Researcher: The target is bacterial large ribosomal subunit protein bL9.

Target sequence: MQVIFLQDVKNVGKKGQLKNVPDGYARNFLLARGLASAATPAAVSKVKQDEEKKKVQLALEKQEIQKLADALKDKKVVIKARAKDGKLFGSITQKEIVLEIRKQLGLIVSEKAITEGHIKELGERSMKISLDFGITATIAVTVEQA

Starting minibinder sequence: MFKIKRVMRKFSKKDRKKFKKFLKEYGFEDYSDEEAVDKIIEVKKDKPDQLENIVFYFLREYGIKDLLKELKQ

The two are predicted to dock like this:
Amino acid sequence: MQVIFLQDVKNVGKKGQLKNVPDGYARNFLLARGLASAATPAAVSKVKQDEEKKKVQLALEKQEIQKLADALKDKKVVIKARAKDGKLFGSITQKEIVLEIRKQLGLIVSEKAITEGHIKELGERSMKISLDFGITATIAVTVEQA
Amino acid sequence: MFKIKRVMRKFSKKDRKKFKKFLKEYGFEDYSDEEAVDKIIEVKKDKPDQLENIVFYFLREYGIKDLLKELKQ
Repeated sequence: MQVIFLQDVKNVGKKGQLKNVPDGYARNFLLARGLASAATPAAVSKVKQDEEKKKVQLALEKQEIQKLADALKDKKVVIKARAKDGKLFGSITQKEIVLEIRKQLGLIVSEKAITEGHIKELGERSMKISLDFGITATIAVTVEQA
Repeated sequence: MFKIKRVMRKFSKKDRKKFKKFLKEYGFEDYSDEEAVDKIIEVKKDKPDQLENIVFYFLREYGIKDLLKELKQ
């Protein structure tokens, strides 16, 4: 029997999910307790259509994230900071890194994409940009004495 | 560029206020709520990929899903 869940049912289904379940389980538990309703042909069609639209939208978003990763690949940013004996007086935060990416490369990257800690020393390093969908890019970040 | 501009023209008054704030946070000029769309289009007129990047991240960061869908259609 196909049912649409009216609320989450652990290990069985989530609210709004269309699922085929054994008839006895549906009638004696899910329907009887108001945890699901019987799916009409129109409701089934609507759920399938909504799922397909969601898949298409996610694919387009992933494509845009891949474009950003390609644009970041092998790029360099140079950040100038005050330091003594190679150590910065303060640290360079993720916010400052994304601002320099915008200024120097013309690209917007979320602070959340910078998962490494603050930069506390002068020098060159590779920095991993962790974008959505498991897509990553690596940029070179050089911190120089101001 | 035509599609990006069309989406930006549909920004509500609330969207334009959020967009100004977003641009300021990413180091752009402190434009007015009313000017921000037109100014960034002019600044990025020769770099449509960068303009698309700006608009895409703004719409995602502020959860403006209807316009995000339209941008990618």

Modeller: All structures and binding outcomes here are computed predictions, with no measurements behind them.

Researcher: What is the verdict on F28Y in the binder: tighter, looser or the same binding?

Modeller: Tighter, as predicted. Either ring at this loop position rests against target R102. Tyrosine adds a hydroxyl but no new contact, so the reason for the gain is unclear. This variant becomes the template, the design that further changes build on.

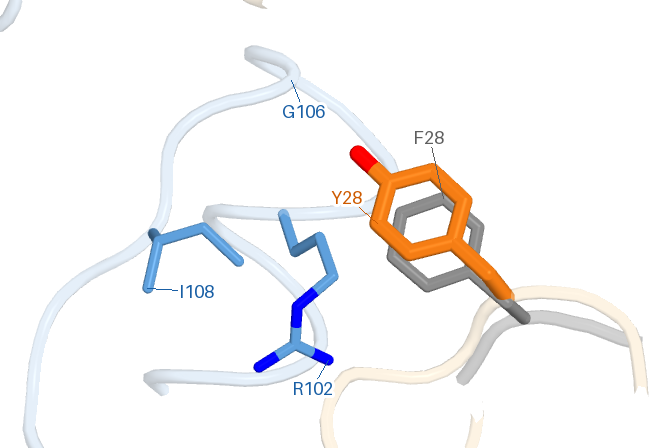
F28Y, with the old side chain in gray, the new one in orange, and target R102, G106 and I108 in blue. Each close-up shows one of several predicted models, with close polar atoms joined by dashes; only those that persist from model to model count as bonds in the text.

Researcher: Is the N53W variant going to bind worse?

Modeller: Yes, it is predicted to be far worse. Binder N53, in helix 4, lies against target L107 and I108 and hydrogen-bonds to the I108 backbone. Tryptophan leaves no reliable binding arrangement, perhaps because its large ring cannot fit so close to the target's main chain.

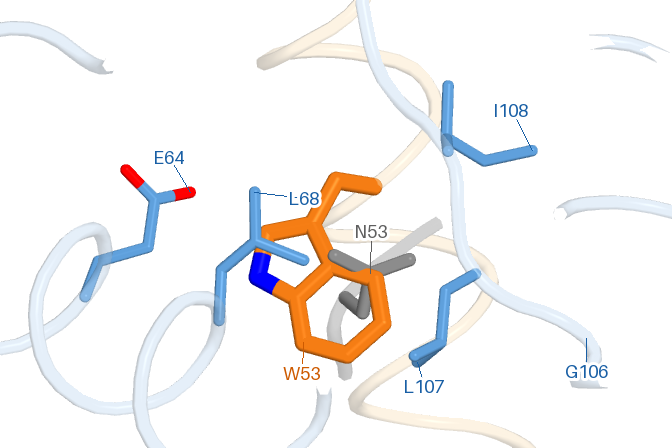
N53W with target E64, L68, G106, L107 and I108.

Researcher: Is binding increased, decreased or unchanged by F22L?

Modeller: Greatly decreased, in the prediction. Binder F22, in helix 2, contacts target I108, and with leucine the binder has no dependable placement. The smaller side chain may leave a gap in the hydrophobic packing there.

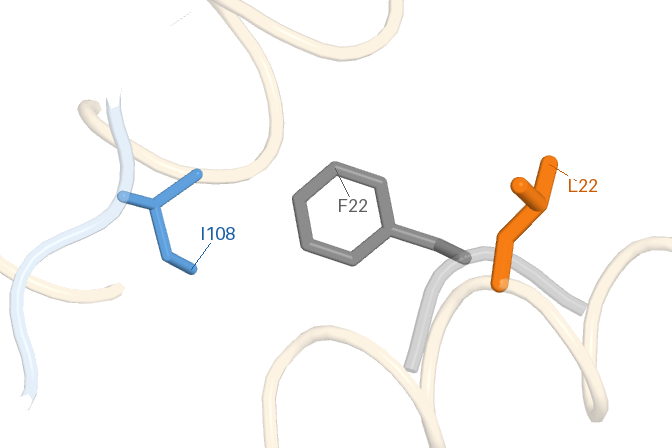
F22L with target I108.

Researcher: Does I54L help or hurt?

Modeller: It helps predicted binding a great deal. Binder I54, in helix 4, only grazes target I108, whereas leucine settles against it. The two are equal in size, so branching farther from the backbone probably gives a better fit.

Elsewhere, binder Y57 gains contact with target S110, binder L71 meets target E64, and binder K65 forms a salt bridge with target E61. Binder Y26, Y28 and N53 lose their packing against target V98, R102 and I108, respectively. The template is now F28Y+I54L.

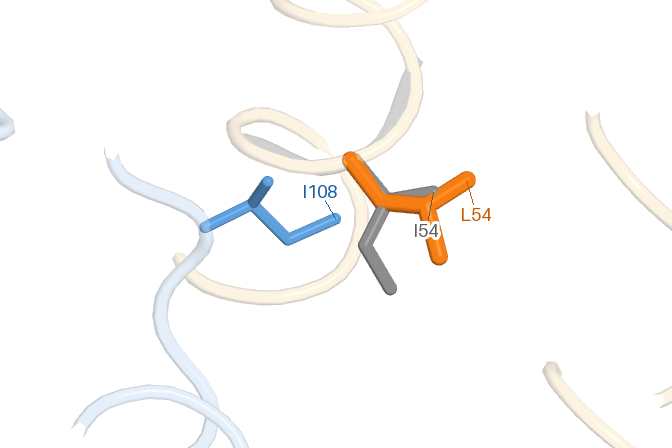
I54L with target I108.

Researcher: Can you tell me whether D66F damages the interface?

Modeller: Yes, predicted binding suffers badly. Binder D66, in helix 5, only brushes target K53 and Q57, yet phenylalanine gives no convincing complex. Such light contact does not explain so large a loss.

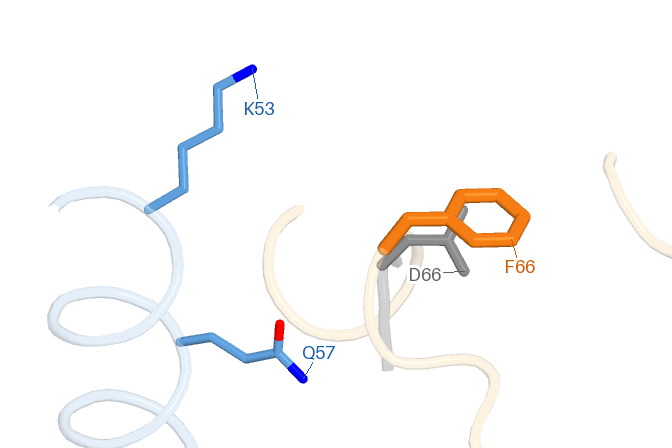
D66F with target K53 and Q57.

Researcher: Tighter, looser or the same with N53T?

Modeller: Much looser, by prediction. In the template, binder N53 hydrogen-bonds to the backbone of target I108, while with threonine the docking becomes uncertain. Threonine is also polar, but it is shorter and branched, and probably cannot reproduce the amide's geometry.

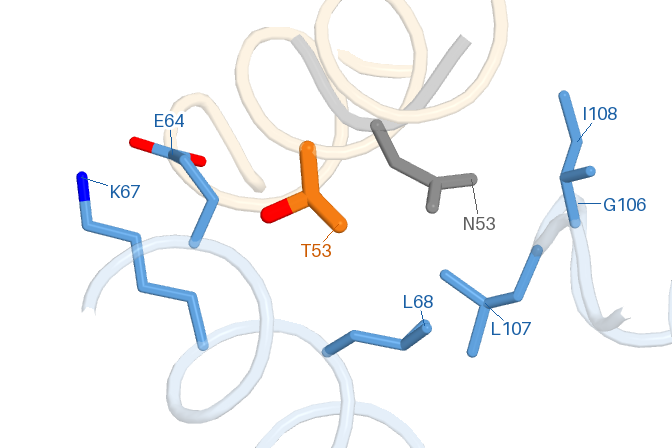
N53T with target E64, K67, L68 and G106 to I108.

Researcher: Will the N53H variant bind worse?

Modeller: Yes, far worse is the expectation. Histidine keeps the hydrogen bond to target I108 and adds contact with target L68, while binder Q50 reaches target L107. However, binder Y26 loses its backbone hydrogen bond to target R102, and binder Y57 and L71 part from target S110 and E64. The bond at position 53 therefore seems insufficient alone: asparagine's compact shape may also let its neighbours sit properly.

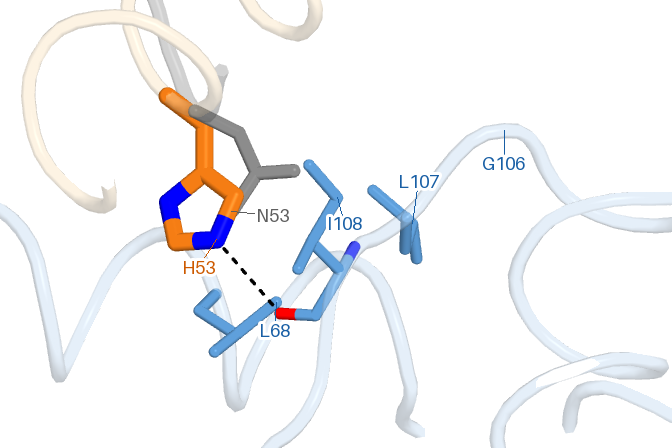
N53H with target L68, G106, L107 and I108.

Researcher: How would you classify the effect of R60Y on binding?

Modeller: A large predicted decrease. Binder R60, in helix 4, forms salt bridges with target E61 and D132. Tyrosine touches both and hydrogen-bonds to D132, but lacks the positive charge this acidic patch appears to favor. The binder also shifts, losing the packing of its Y26 and E52 against target R102 and E64, and its K65 salt bridge to target E61.

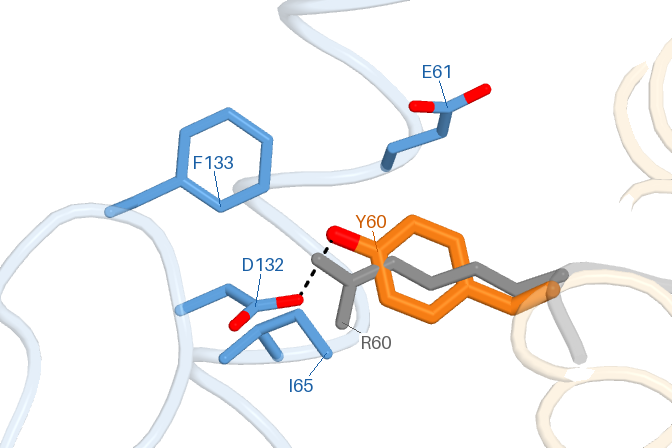
R60Y with target E61, I65, D132 and F133.

Researcher: Does F56H help or hurt?

Modeller: It hurts modelled binding severely. Binder F56, in helix 4, lies across target E61, E64 and I65, and histidine yields no trustworthy arrangement. Its smaller, more polar ring is probably a poor cover for the isoleucine and the glutamates' carbon chains.

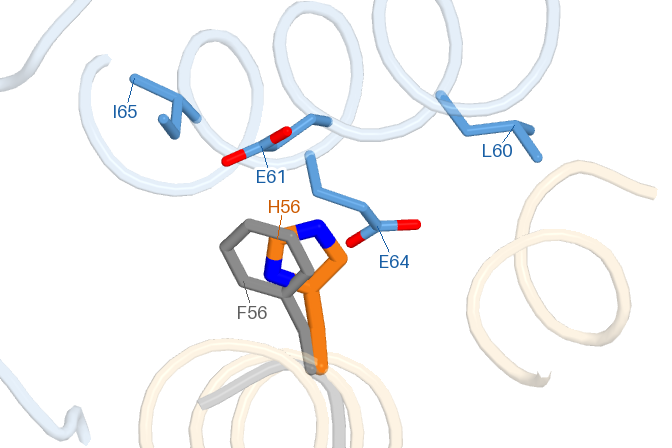
F56H laid onto the template's pose, with target L60, E61, E64 and I65.

Researcher: Would Y57F damage the interface?

Modeller: Yes, binding is expected to suffer. Both rings at this helix 4 position contact target I108 and S110, so the hydroxyl's contribution is unclear. Elsewhere, binder Y26 moves its packing from target R102 to V98, and binder G27 and Y28 pick up R102. Binder K65 and L71 lose their links to target E61 and E64.

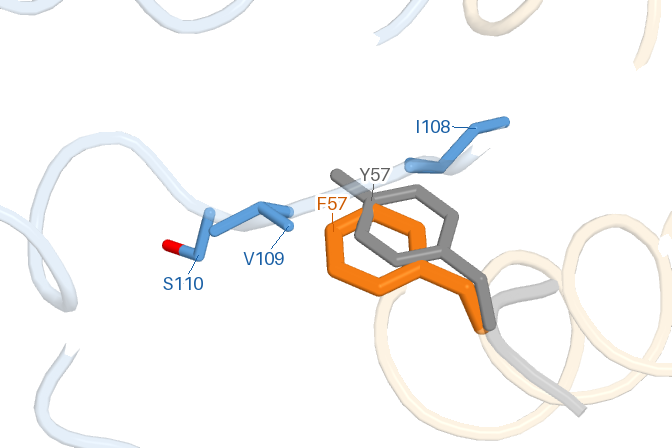
Y57F with target I108, V109 and S110.

Researcher: What is your verdict on Y26N?

Modeller: Much looser predicted binding. Binder Y26, in helix 2, rests against target R102 and I108. Asparagine keeps the I108 contact and the backbone hydrogen bond to R102, but stops packing against that arginine, which suggests the broad ring matters. Binder Y28 takes up contact with R102, while binder K65 and L71 let go of target E61 and E64.

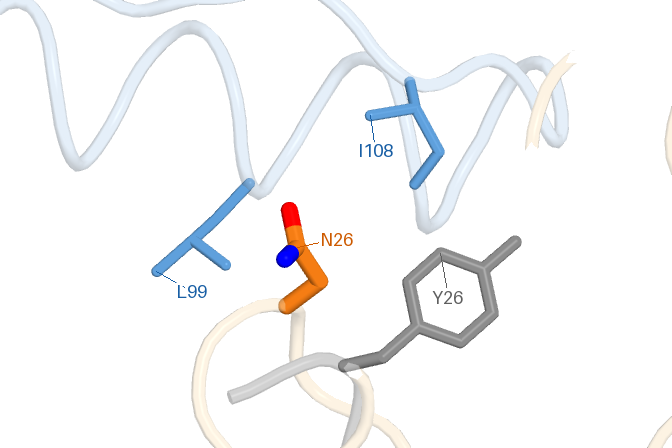
Y26N with target L99 and I108, the template laid onto the variant's pose.

Researcher: Is E52P going to bind worse?

Modeller: Yes, far worse in the prediction. Binder E52 touches target E64, despite their shared charge, and forms a salt bridge with target K67. With proline, no reliable complex emerges. It removes the bridging charge and may also distort helix 4.

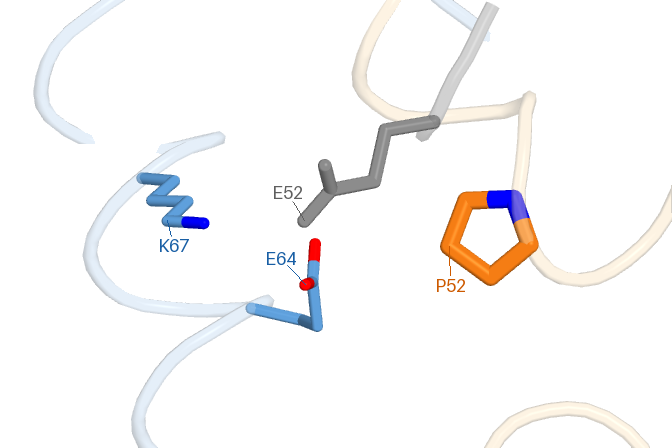
E52P laid onto the template's pose, with target E64 and K67.

Researcher: Increased, decreased or unchanged binding with F56R?

Modeller: Sharply decreased, as computed. Arginine might seem suited to target E61 and E64, but the binder docks differently, leaving its R56 near the similarly charged target R102. Together with F56H, this suggests the patch around target I65 needs a nonpolar ring.

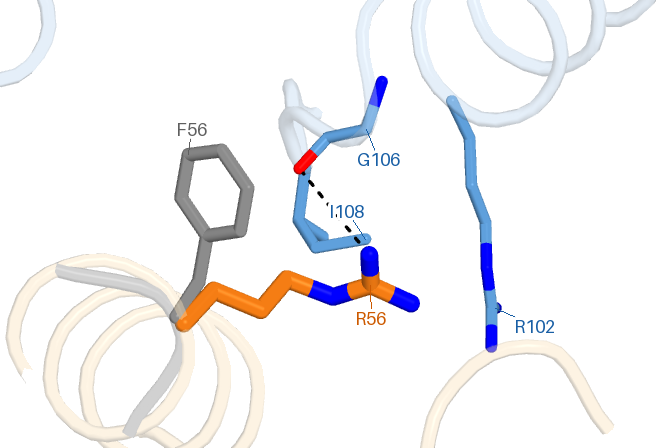
F56R with target R102, G106 and I108, the template laid onto the variant's pose.

Researcher: Does E52W help or hurt?

Modeller: It hurts predicted binding greatly. Tryptophan gives up the salt bridge to target K67 and finds no consistent partner, and binder L71 loses target E64. Both replacements at binder position 52 remove the acid, so its pairing with the lysine may outweigh repulsion from E64.

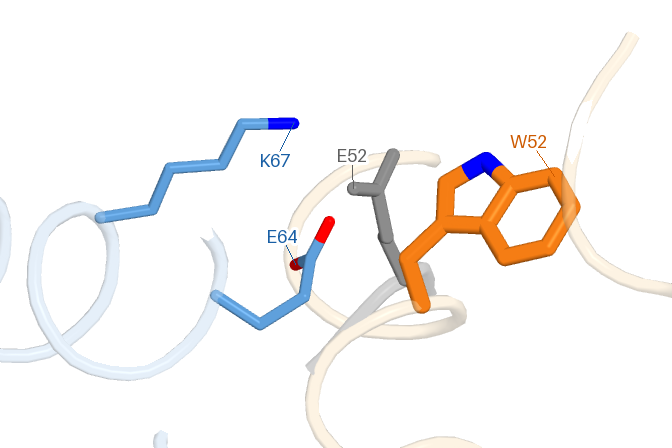
E52W with target E64 and K67.

Researcher: Can you say whether N53V damages the interface?

Modeller: Yes, computed binding suffers heavily. Valine's side chain cannot hydrogen-bond to the backbone of target I108, and the binder finds no clear placement. All the replacements tried here point to a need for both asparagine's polarity and its shape.

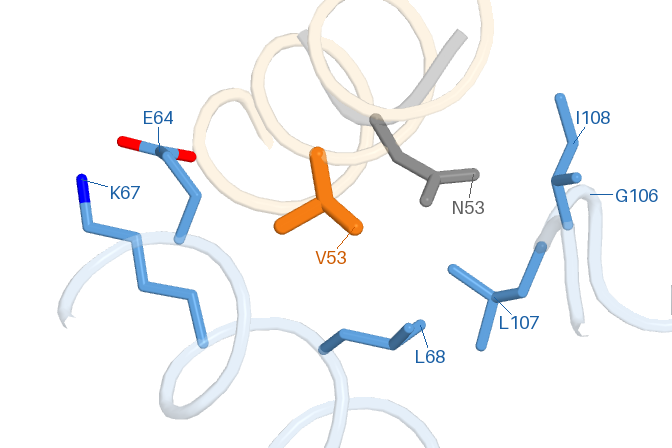
N53V with target E64, K67, L68 and G106 to I108.

Researcher: Is K44T tighter, looser or the same?

Modeller: Far looser, as modelled. Binder K44, in helix 3, makes only glancing contact with target G106, yet threonine leaves the docking unresolved. The contacts offer no good explanation.

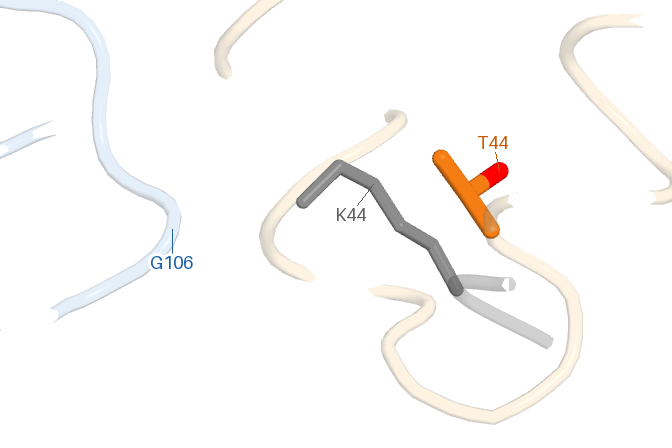
K44T laid onto the template's pose, with target G106.

Researcher: Will the D66T variant bind worse?

Modeller: Yes, it is expected to be much worse. Like phenylalanine, threonine gives no dependable complex, so bulk alone is an unlikely cause. The negative charge of binder D66 may matter, perhaps by attracting target K53, though their contact is marginal.

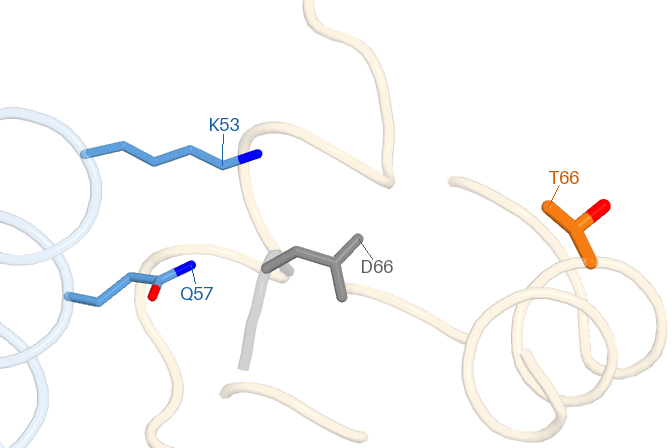
D66T laid onto the template's pose, with target K53 and Q57.

Researcher: How do you classify binding with R60N?

Modeller: Strongly decreased, by prediction. Short, neutral asparagine cannot form the salt bridges to target E61 and D132, and the binder's position becomes uncertain. As with R60Y, the likely cause is losing a long, positively charged side chain.

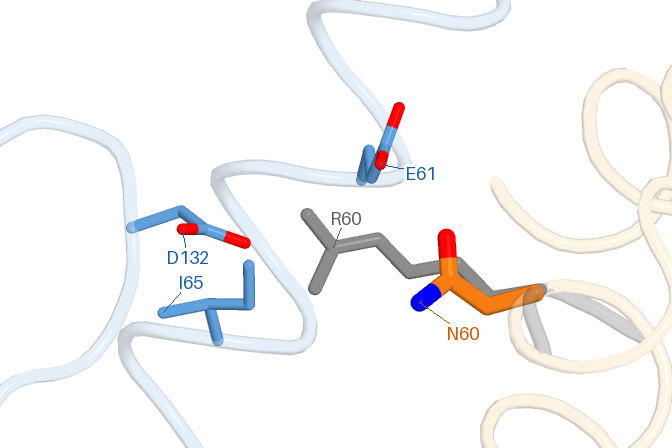
R60N laid onto the template's pose, with target E61, I65 and D132.

Researcher: Does K72L help or hurt?

Modeller: It helps predicted binding. In the template, binder K72 in helix 5 rests against target L60. Leucine keeps that contact and extends to target E61 and E64, plausibly covering more nonpolar surface on that helix.

Elsewhere, binder Y26 trades packing against target R102 for V98, while R102 gains a backbone hydrogen bond from binder G27 and contact with binder Y28. Binder K65 and L71 lose target E61 and E64. Y57F shows those same shifts with the opposite outcome, so leucine's own packing is the likelier cause. K72L joins the template.

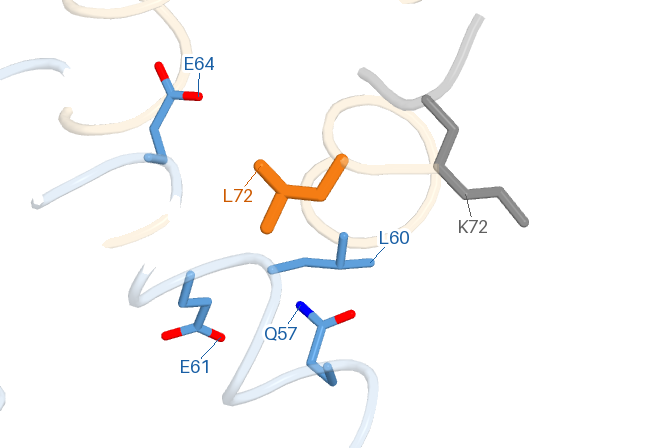
K72L with target Q57, L60, E61 and E64, the preceding template laid onto the variant's pose.

Researcher: Which design ranks best overall?

Modeller: F28Y+I54L+K72L, which ranks far above the start and has a confidently predicted interface.

Its sequence: MFKIKRVMRKFSKKDRKKFKKFLKEYGYEDYSDEEAVDKIIEVKKDKPDQLENLVFYFLREYGIKDLLKELLQ

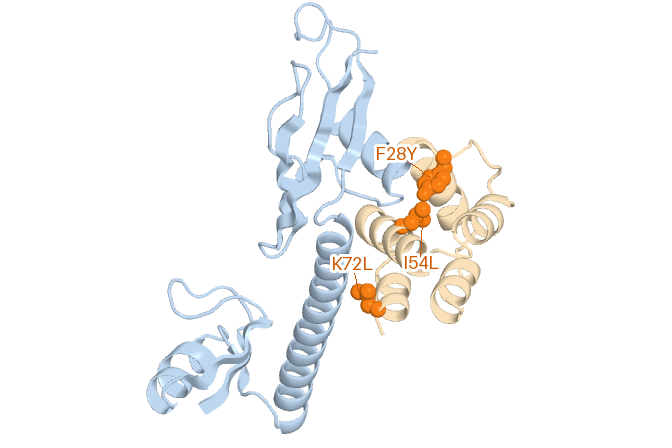
The whole complex, with the target in pale blue, the binder in pale orange and the F28Y+I54L+K72L side chains as orange spheres.

Researcher: What does this target want from a binder?

Modeller: The predictions favor hydrophobic side chains around target I108, namely binder F22, Y26, L54 and Y57, with binder N53 hydrogen-bonding to its backbone. Beside target R102, they prefer tyrosine at binder position 28.

Along the target helix from L60 to I65, they favor nonpolar cover from binder F56 and L72. They also favor matched charges: binder R60 with target E61 and D132, and binder E52 with target K67.

In the binder, the predictions argue against replacing N53, shrinking the aromatic side chains at 22, 26 or 57, making position 56 polar, or removing the charge at 52 or 60. They also favor keeping binder K44 and D66, even though both scarcely reach the target.